Mutating an antibody Fv against a bS18-alanine N-acetyltransferase

The site on this enzyme, the [ribosomal protein bS18]-alanine N-acetyltransferase of Actinomycetota, posed a problem of mixed chemistry. Acidic side chains and arginines lay among aromatic rings, so a binder had to cover nonpolar surface while accommodating both kinds of charge. All structures and outcomes described here were predicted by computation, and none was measured.

Target sequence: MPVTSATIRSMQWSDVESVVALEQQLFPVDAWSPEAFWAELALVPQTRCYIVAVDSHEQIVGYAGLFNAGSDADIQTVAVAPDAQGRGIGRLLLRSLLDTARSRGSSRVFLEVRSDNASAMAMYLAHGFEQLNVRRDYYAPGVDAVVMRLMVGHE

Starting Fv: VH: QVQLVQSGAEVKKPGASVKVSCKASGYTFTGFNMHWVRQAPGQGLEWMGYISTEGGTAEYNQKFKDRVTMTRDTSTSTVYMELSSLRSEDTAVYYCARVAPFGPGFAYWGQGTLVTVSS VL: DVVMTQSPLSLPVTLGQPASISCRSSQSFVNDDGAIFLHWFQQRPGQSPRRLIYKLFVLDSGVPDRFSGSGSGTDFTLKISRVEAEDVGVYYCSQGLQKPITFGGGTKVEIK

Structure prediction before any mutation:
């Protein structure tokens, strides 16, 4: 069981440059722009929650985002820097978003994941997400969008 | 920044063909399929089909299957939609549109190309 | 094909008042939770369509929180809590679960 040395905190506007650098590394085809992240942060905390994972050197090693409205929430992204993967950071980010969704009154949490992302699929299944639908060839031939949902119990 | 820039307006006679271009910039062209949607004057939106920009294969709405051809040129990052055997009811604004990496639906739209079919 | 039916076709609204737009699908292939392939587009006069809401309820970036989407089964709703002058235009629902992708006929929102 890996021992994570990362801590979770709210994403701030000053983090956006570092987050975009990771976004471009992880999603080179169509990374979000700095302007897109700023627009999301402007809606925190009303309908958004954006967080970063920072290591012991205060380097950003992951980030994640949530949209929420009423009893429904959607995970916008969960991302971990390539050299920090395999250390449980993705689970830490996911659990923090789920705690936030629960505390804001969400009863259902949705996400989309690439069908070729076995690691993310396994993590979501392990957290109780169920597959709802598949959009065939959405990302590329043979690469589907898998829609998943978690039912959140009351506390 | 994603941009989709389409060719200019066209006037055609019934029975002719039209070929509309859509040049993409601000992203890796082959990473996303390109869709075409049209809008007749004063009417709603109608999906025509899409082309795989990587492979060049296309899937068409059955309504247009026999008259539409979509192609792409990866060297110029451009998609083309050709509609043949034009009729007056094909008068419309034709849009190219792209999906987003996070979230379905058409996040990016071209400016539209008016095609007028009149005798 | 899945037919998307919007009502009303025309919606005159006083500035600052709420607006509600209905969209109904002809098929219930979407279970209570499968409606997330339901999207809303806004088309301002003379402009291309703009994605407004995707996956039933998720606001696109830069869309103000006076917009909301909801629904289940075959019945879906777009609400504007307080209409502003910039909200004038035609609103379309769309389903993207089954091909062909289909749109509602549109609802024209205008200030009276």
């Amino acid at each position: 069981m890996p021992v994570t040395s990362a801590t979770i905190r709210s994403m701030q506007w000053s983090d956006v440059e570092s987050v975009v650098a990771l976004e471009q590394q992880l999603f080179p085809v169509d990374a979000w722009s700095p302007e897109a992240f700023w627009a999301e942060l402007a809606l925190v905390p009303q309908t958004r929650c954006y967080i970063v994972a920072v290591d012991s050197h205060e380097q950003i090693v992951g980030y994640a985002g949530l949209f929420n409205a009423g009893s429904d929430a959607d995970i916008q992204t969960v991302a971990v820097a390539p050299d920090a993967q395999g250390r449980g950071i993705g689970r830490l980010l996911l659990r923090s978003l789920l705690d936030t969704a629960r505390s804001r009154g969400s009863s259902r949490v949705f996400l989309e994941v690439r069908s070729d992302n076995a690691s993310a699929m396994a993590m979501y299944l392990a957290h109780g997400f169920e597959q709802l639908n598949v959009r065939r060839d959405y990302y590329a031939p043979g690469v589907d969008a898998v829609v998943m949902r978690l039912m959140v119990g009351h506390e | 920044q994603v941009q989709l820039v389409q060719s200019g307006a066209e006037v055609k006679k019934p029975g002719a063909s039209v070929k509309v271009s859509c040049k993409a910039s601000g992203y890796t062209f082959t990473g996303f399929n390109m869709h075409w949607v049209r809008q007749a004057p004063g009417q709603g939106l109608e999906w025509m089909g899409y082309i795989s920009t990587e492979g060049g294969t296309a899937e068409y709405n059955q309504k247009f299957k026999d008259r539409v051809t979509m192609t792409r040129d990866t060297s110029t990052s451009t998609v083309y939609m050709e509609l043949s055997s034009l009729r007056s009811e094909d008068t419309a604004v034709y849009y190219c549109a792209r999906v987003a990496p996070f979230g379905p639906g058409f996040a990016y739209w071209g400016q539209g190309t008016l095609v007028t079919v009149s005798s | 094909d899945v037919v998307m039916t919007q009502s009303p076709l025309s919606l005159p609204v006083t500035l600052g008042q709420p607006a509600s737009i209905s969209c109904r699908s002809s098929q219930s292939f979407v279970n209570d939770d499968g409606a997330i392939f339901l999207h809303w587009f806004q088309q301002r006069p003379g402009q291309s369509p703009r994605r407004l809401i995707y996956k039933l309820f998720v606001l696109d970036s830069g869309v103000p929180d006076r917009f909301s989407g909801s629904g289940s089964g075959t019945d879906f709703t777009l609400k504007i809590s307080r209409v502003e002058a910039e909200d004038v235009g035609v609103y379309y629902c769309s389903q993207g679960l089954q091909k062909p992708i289909t749109f509602g006929g549109g609802t024209k929102v205008e200030i009276k």

Binder residues are prefixed HC (heavy chain) or LC (light chain), and unprefixed residues belong to the target. Numbering runs sequentially along each chain. Each mutant was made from, and compared with, the best design so far, called the incumbent.

HC N33G removed a CDR-H1 side chain that only grazed Asp137. Compared with the incumbent, this mutant showed a predicted loss of affinity. It could not be placed confidently on the target. So slight a contact hardly explained the loss, although glycine may have loosened the loop.

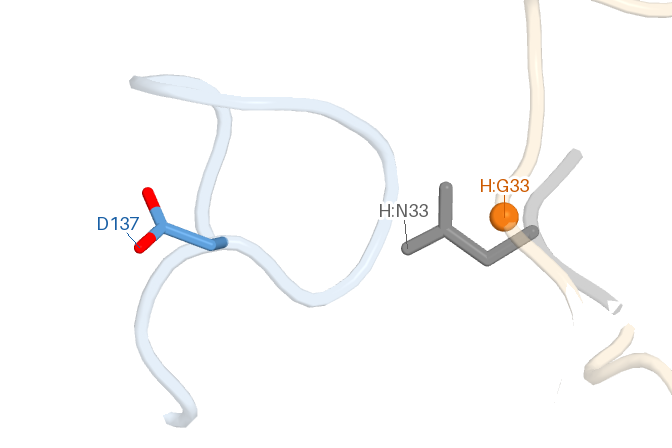
HC N33G near Asp137, with the old side chain in gray, the new in orange and target residues in blue. Only one of the repeated predictions is pictured each time, with dashes for its possible hydrogen bonds; the discussion ignores those that don't recur across predictions.

LC D33W replaced a CDR-L1 aspartate that formed salt bridges with Arg108 and Arg149 and lay against Phe110. Predicted binding was lower, and no reliable pose emerged. A bulky, neutral indole presumably could not stand in for a carboxylate between arginines.

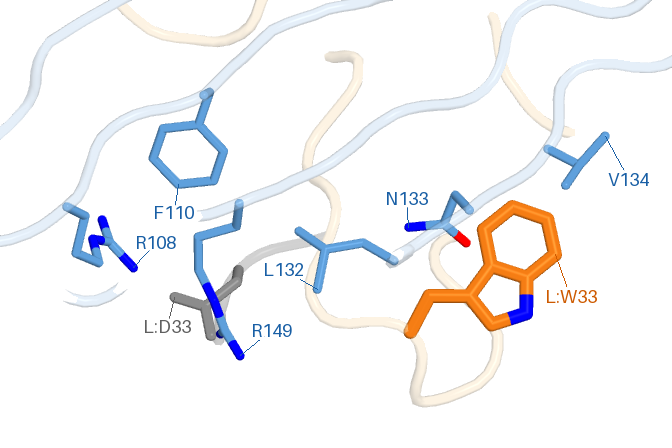
LC D33W overlaid on the incumbent's pose, near Arg108, Phe110 and Arg149.

HC P101F altered a CDR-H3 proline resting on Asp30, while LC F57S altered a CDR-L2 ring lying across Phe67, Asp72, Ala73, Asp74 and Phe110. Introducing both gave much looser modelled binding, with no dependable pose. Losing the ring's broad contact was a plausible cause, but the two effects could not be separated.

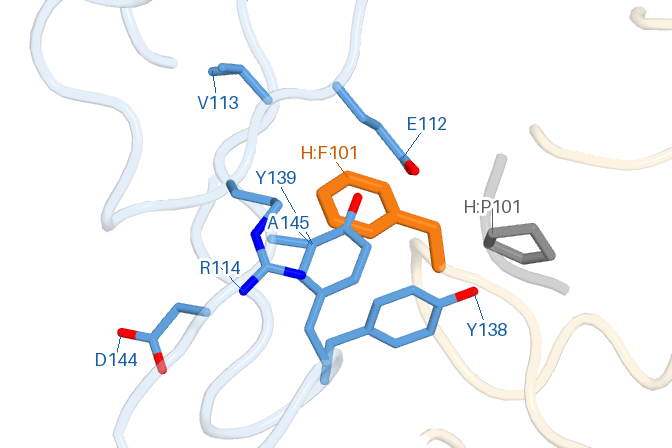
HC P101F overlaid on the incumbent's pose, near Glu112, Arg114, Tyr138 and Tyr139.

HC P101I changed only the proline beside Asp30. The computed verdict was reduced binding, and the pose was uncertain. Isoleucine probably gave up proline's backbone restraint while offering the neighbouring carboxylate nothing in return.

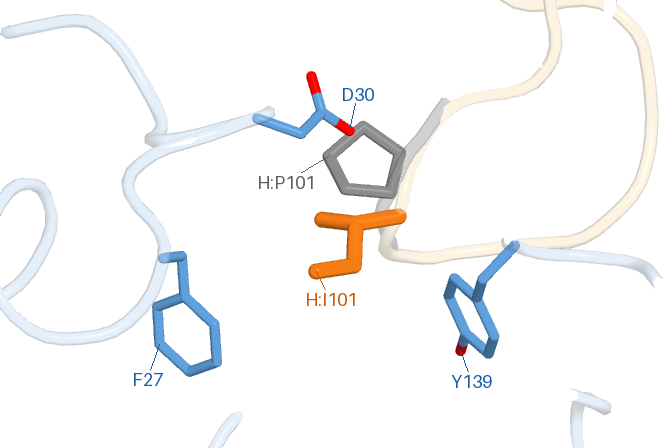
HC P101I near Phe27, Asp30 and Tyr139.

HC R98N removed a CDR-H3 salt bridge to Asp30, and the accompanying LC Y54L removed a framework hydrogen bond to Gln76. This mutant was predicted to underperform the incumbent and had no trustworthy pose. Asparagine lacks arginine's charge and leucine has no hydroxyl, so either mutation might have contributed.

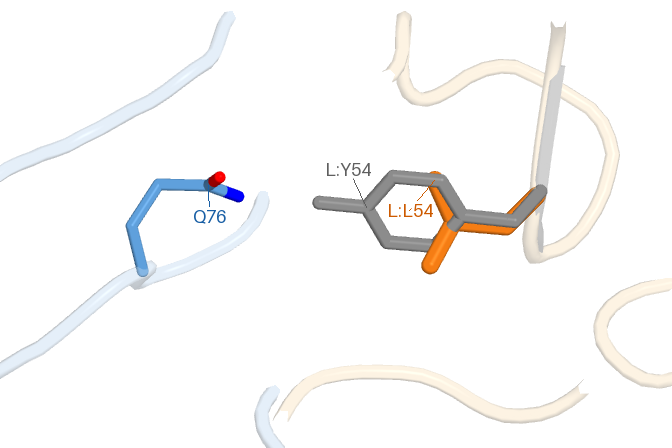
LC Y54L beside Gln76.

HC V99L lengthened a CDR-H3 side chain that sat against Tyr138. Relative to the incumbent, the mutant lost predicted affinity, and its placement was unresolved. The space beside the ring may have suited compact valine better than leucine.

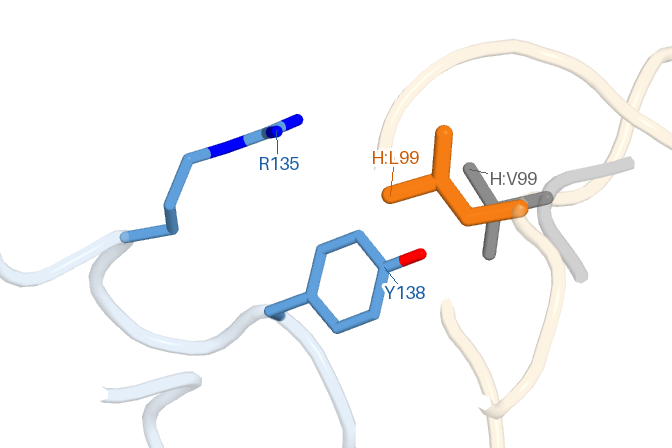
HC V99L near Arg135 and Tyr138.

LC I101A trimmed a CDR-L3 residue in marginal contact with Arg135. Computed binding was lower, with no convincing pose. The target contact explained little; the isoleucine perhaps supported the Fv's own structure.

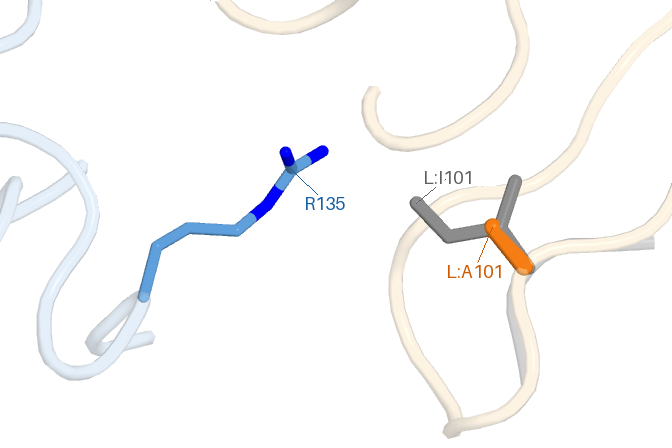
LC I101A near Arg135.

HC Y108F took the hydroxyl from a CDR-H3 tyrosine with no persistent target contact. With this mutation, modelled binding held about steady, and the incumbent was retained. Phenylalanine likewise stayed clear of the target, suggesting that the hydroxyl was dispensable. Elsewhere, HC Ser52 met Pro141, and a backbone hydrogen bond to Tyr138 passed from HC Ala100 to HC Gly105.

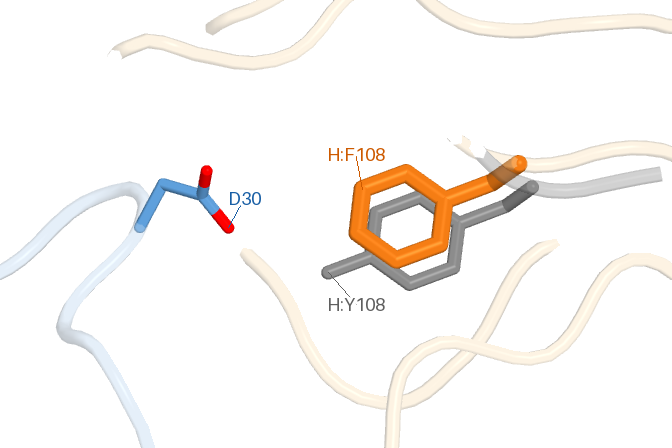
HC Y108F and Asp30.

LC Y54W enlarged the partner of Gln76, while LC L59P replaced a CDR-L2 leucine that touched Phe67 and hydrogen-bonded to Arg48 through its backbone. The predicted verdict was greatly reduced binding, and the complex could not be modelled with confidence. Proline may have distorted the loop or tryptophan crowded it, but neither was tested alone.

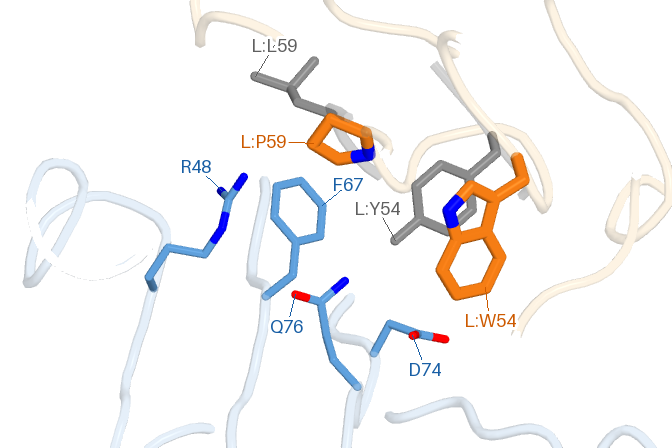
LC Y54W and LC L59P near Arg48, Phe67, Asp74 and Gln76.

LC Y54I exchanged the tyrosine bonded to Gln76 for a branched aliphatic residue. The mutant was predicted to perform much like the incumbent, which stayed. Isoleucine made no lasting target contact, while HC Asn33 gained a backbone hydrogen bond to Tyr139 and the bonds to Tyr138 rearranged. The Gln76 bond therefore seemed expendable, which cast suspicion on HC R98N in the earlier pair without proving it responsible.

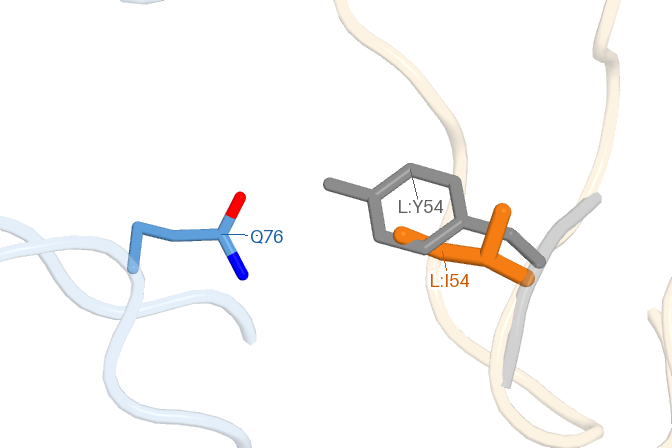
LC Y54I beside Gln76.

LC G96E added a side chain to a CDR-L3 glycine whose backbone hydrogen-bonded to Arg135. Against the incumbent, this mutant showed a large predicted gain in affinity and took its place. The glutamate formed a salt bridge with Arg135, and the backbone of LC Ile36 also bonded to that arginine. Pairing the charge probably outweighed the packing lost on Tyr138 and Val147.

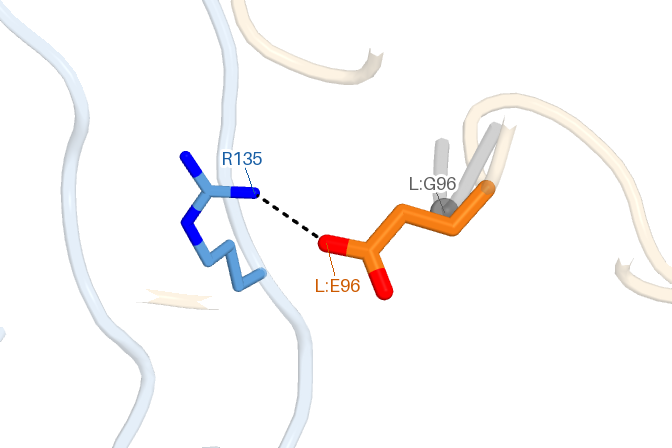
LC G96E beside Arg135.

HC P101R put a long, basic side chain in place of the proline on Asp30. Predicted binding was higher, and the mutation was carried forward alongside LC G96E. The arginine formed a salt bridge with Glu23, lay against Phe27 and Asp30, and made hydrogen bonds with Asp30. HC Asn33 also bonded to the backbone of Asp137, and HC Phe102 reached Thr77. Unlike isoleucine, arginine complemented this acidic patch, which likely repaid the loss of proline's rigidity.

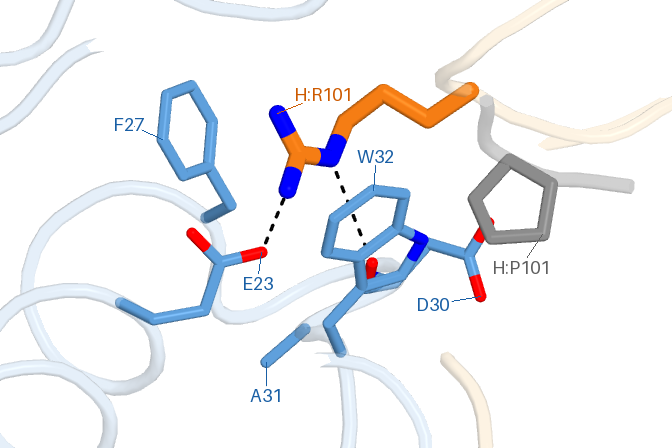
HC P101R near Glu23, Phe27, Asp30 and Trp32.

LC F57S, removing the ring spread between Phe67 and Phe110, was next paired with LC D60N, at a residue that just brushed Arg48. Together they gave much looser computed binding. Serine kept only a faint contact with Phe67, and asparagine remained at the fringe of Arg48. Both mutants containing LC F57S had thus fared badly, implicating the lost aromatic packing, although neither isolated it.

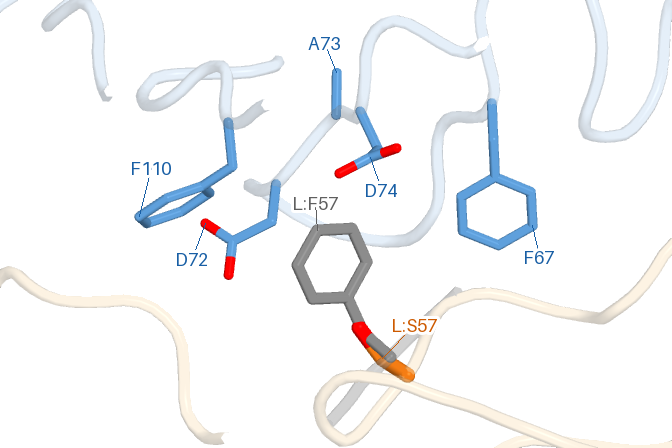
LC F57S near Phe67, Asp72, Ala73, Asp74 and Phe110.

HC R101W replaced the arginine engaging Glu23, Phe27 and Asp30, and LC D60Y enlarged the aspartate at the edge of Arg48. The modelled verdict was sharply reduced binding. Tryptophan still touched Phe27 and Asp30 and reached Arg114, but the Glu23 salt bridge vanished, as did CDR-H1 contacts with Val29 and Asp30. The tyrosine scarcely met Arg48. Losing the positive charge was a likely cause, though LC D60Y may have shared the blame.

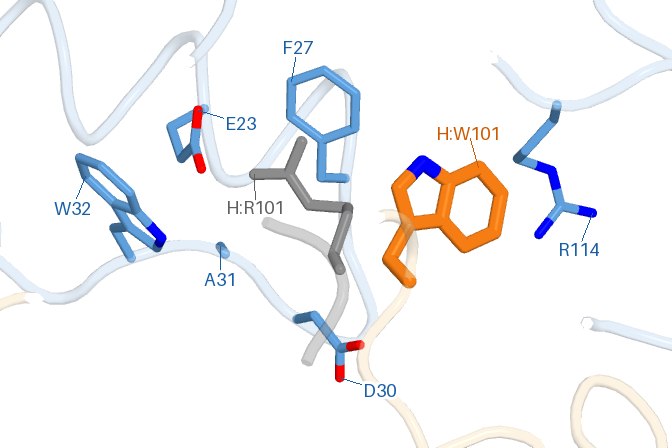
HC R101W near Glu23, Phe27, Asp30 and Arg114.

LC I36T made smaller and more polar a CDR-L1 residue that contacted Phe110 and Val147 and bonded to Arg135 through its backbone. The mutant was predicted to perform about as well as the incumbent and was not adopted. Threonine lost Val147 but kept the other interactions. LC Asp33 gave up its salt bridges while LC Asp32 gained one to Arg108, which perhaps compensated.

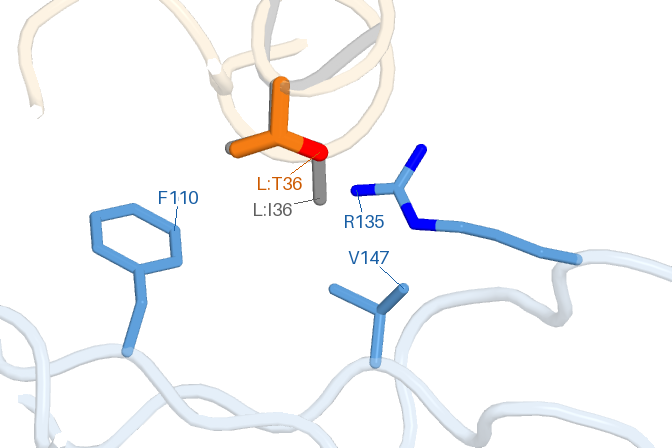
LC I36T near Phe110, Arg135 and Val147.

HC F32L and HC F102I made two aromatic residues aliphatic, the first lying on Val29 and Asp30 and the second on Trp32, Gln76 and Thr77. Compared with the incumbent, the mutant showed a large predicted gain in affinity and replaced it. Leucine kept its predecessor's contacts and added Tyr139, while isoleucine kept Trp32 and Gln76 but released Thr77. Smaller side chains may have seated the loops better, but these modest contact changes did not explain the size of the gain, and neither mutation could be credited alone.

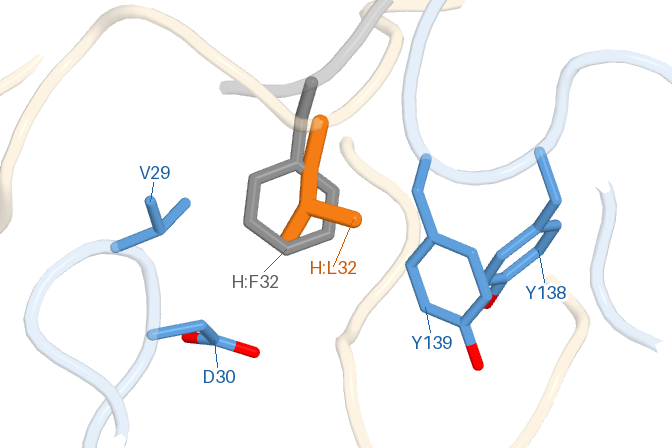
HC F32L near Val29, Asp30, Tyr138 and Tyr139.

That mutant was the best design overall, carrying HC F32L, HC P101R, HC F102I and LC G96E. It had a confidently modelled interface and was predicted to bind far better than the starting Fv.

Final Fv: VH: QVQLVQSGAEVKKPGASVKVSCKASGYTFTGLNMHWVRQAPGQGLEWMGYISTEGGTAEYNQKFKDRVTMTRDTSTSTVYMELSSLRSEDTAVYYCARVARIGPGFAYWGQGTLVTVSS VL: DVVMTQSPLSLPVTLGQPASISCRSSQSFVNDDGAIFLHWFQQRPGQSPRRLIYKLFVLDSGVPDRFSGSGSGTDFTLKISRVEAEDVGVYYCSQELQKPITFGGGTKVEIK

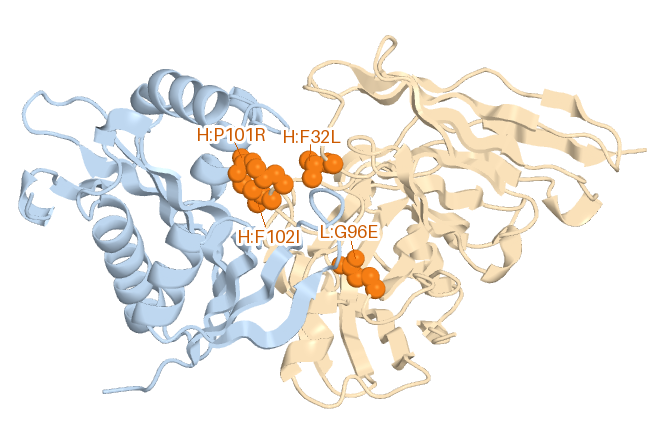
The final complex, with the target in pale blue, the binder in pale orange and the mutated side chains as orange spheres.

For this target, the predictions favored matching each charged patch with its opposite: glutamate at LC 96 for Arg135, arginine at HC 101 for Glu23 and Asp30, and an acidic residue in CDR-L1 near Arg108 and Arg149. They were also consistent with keeping HC Arg98 on Asp30 and an aromatic ring at LC 57 across Phe67 and Phe110. Compact hydrophobic residues were favored nearby, namely valine at HC 99 against Tyr138 and, as a pair, leucine at HC 32 by Val29 and Tyr139 with isoleucine at HC 102 by Trp32.

LC 36, LC 54 and HC 108 each tolerated a substitution without predicted benefit. The predictions argued against putting bulky neutral residues where a salt bridge could form, against combining tryptophan at LC 54 with proline at LC 59, and against stripping the side chains of HC Asn33 or LC Ile101, however slight their target contacts appeared.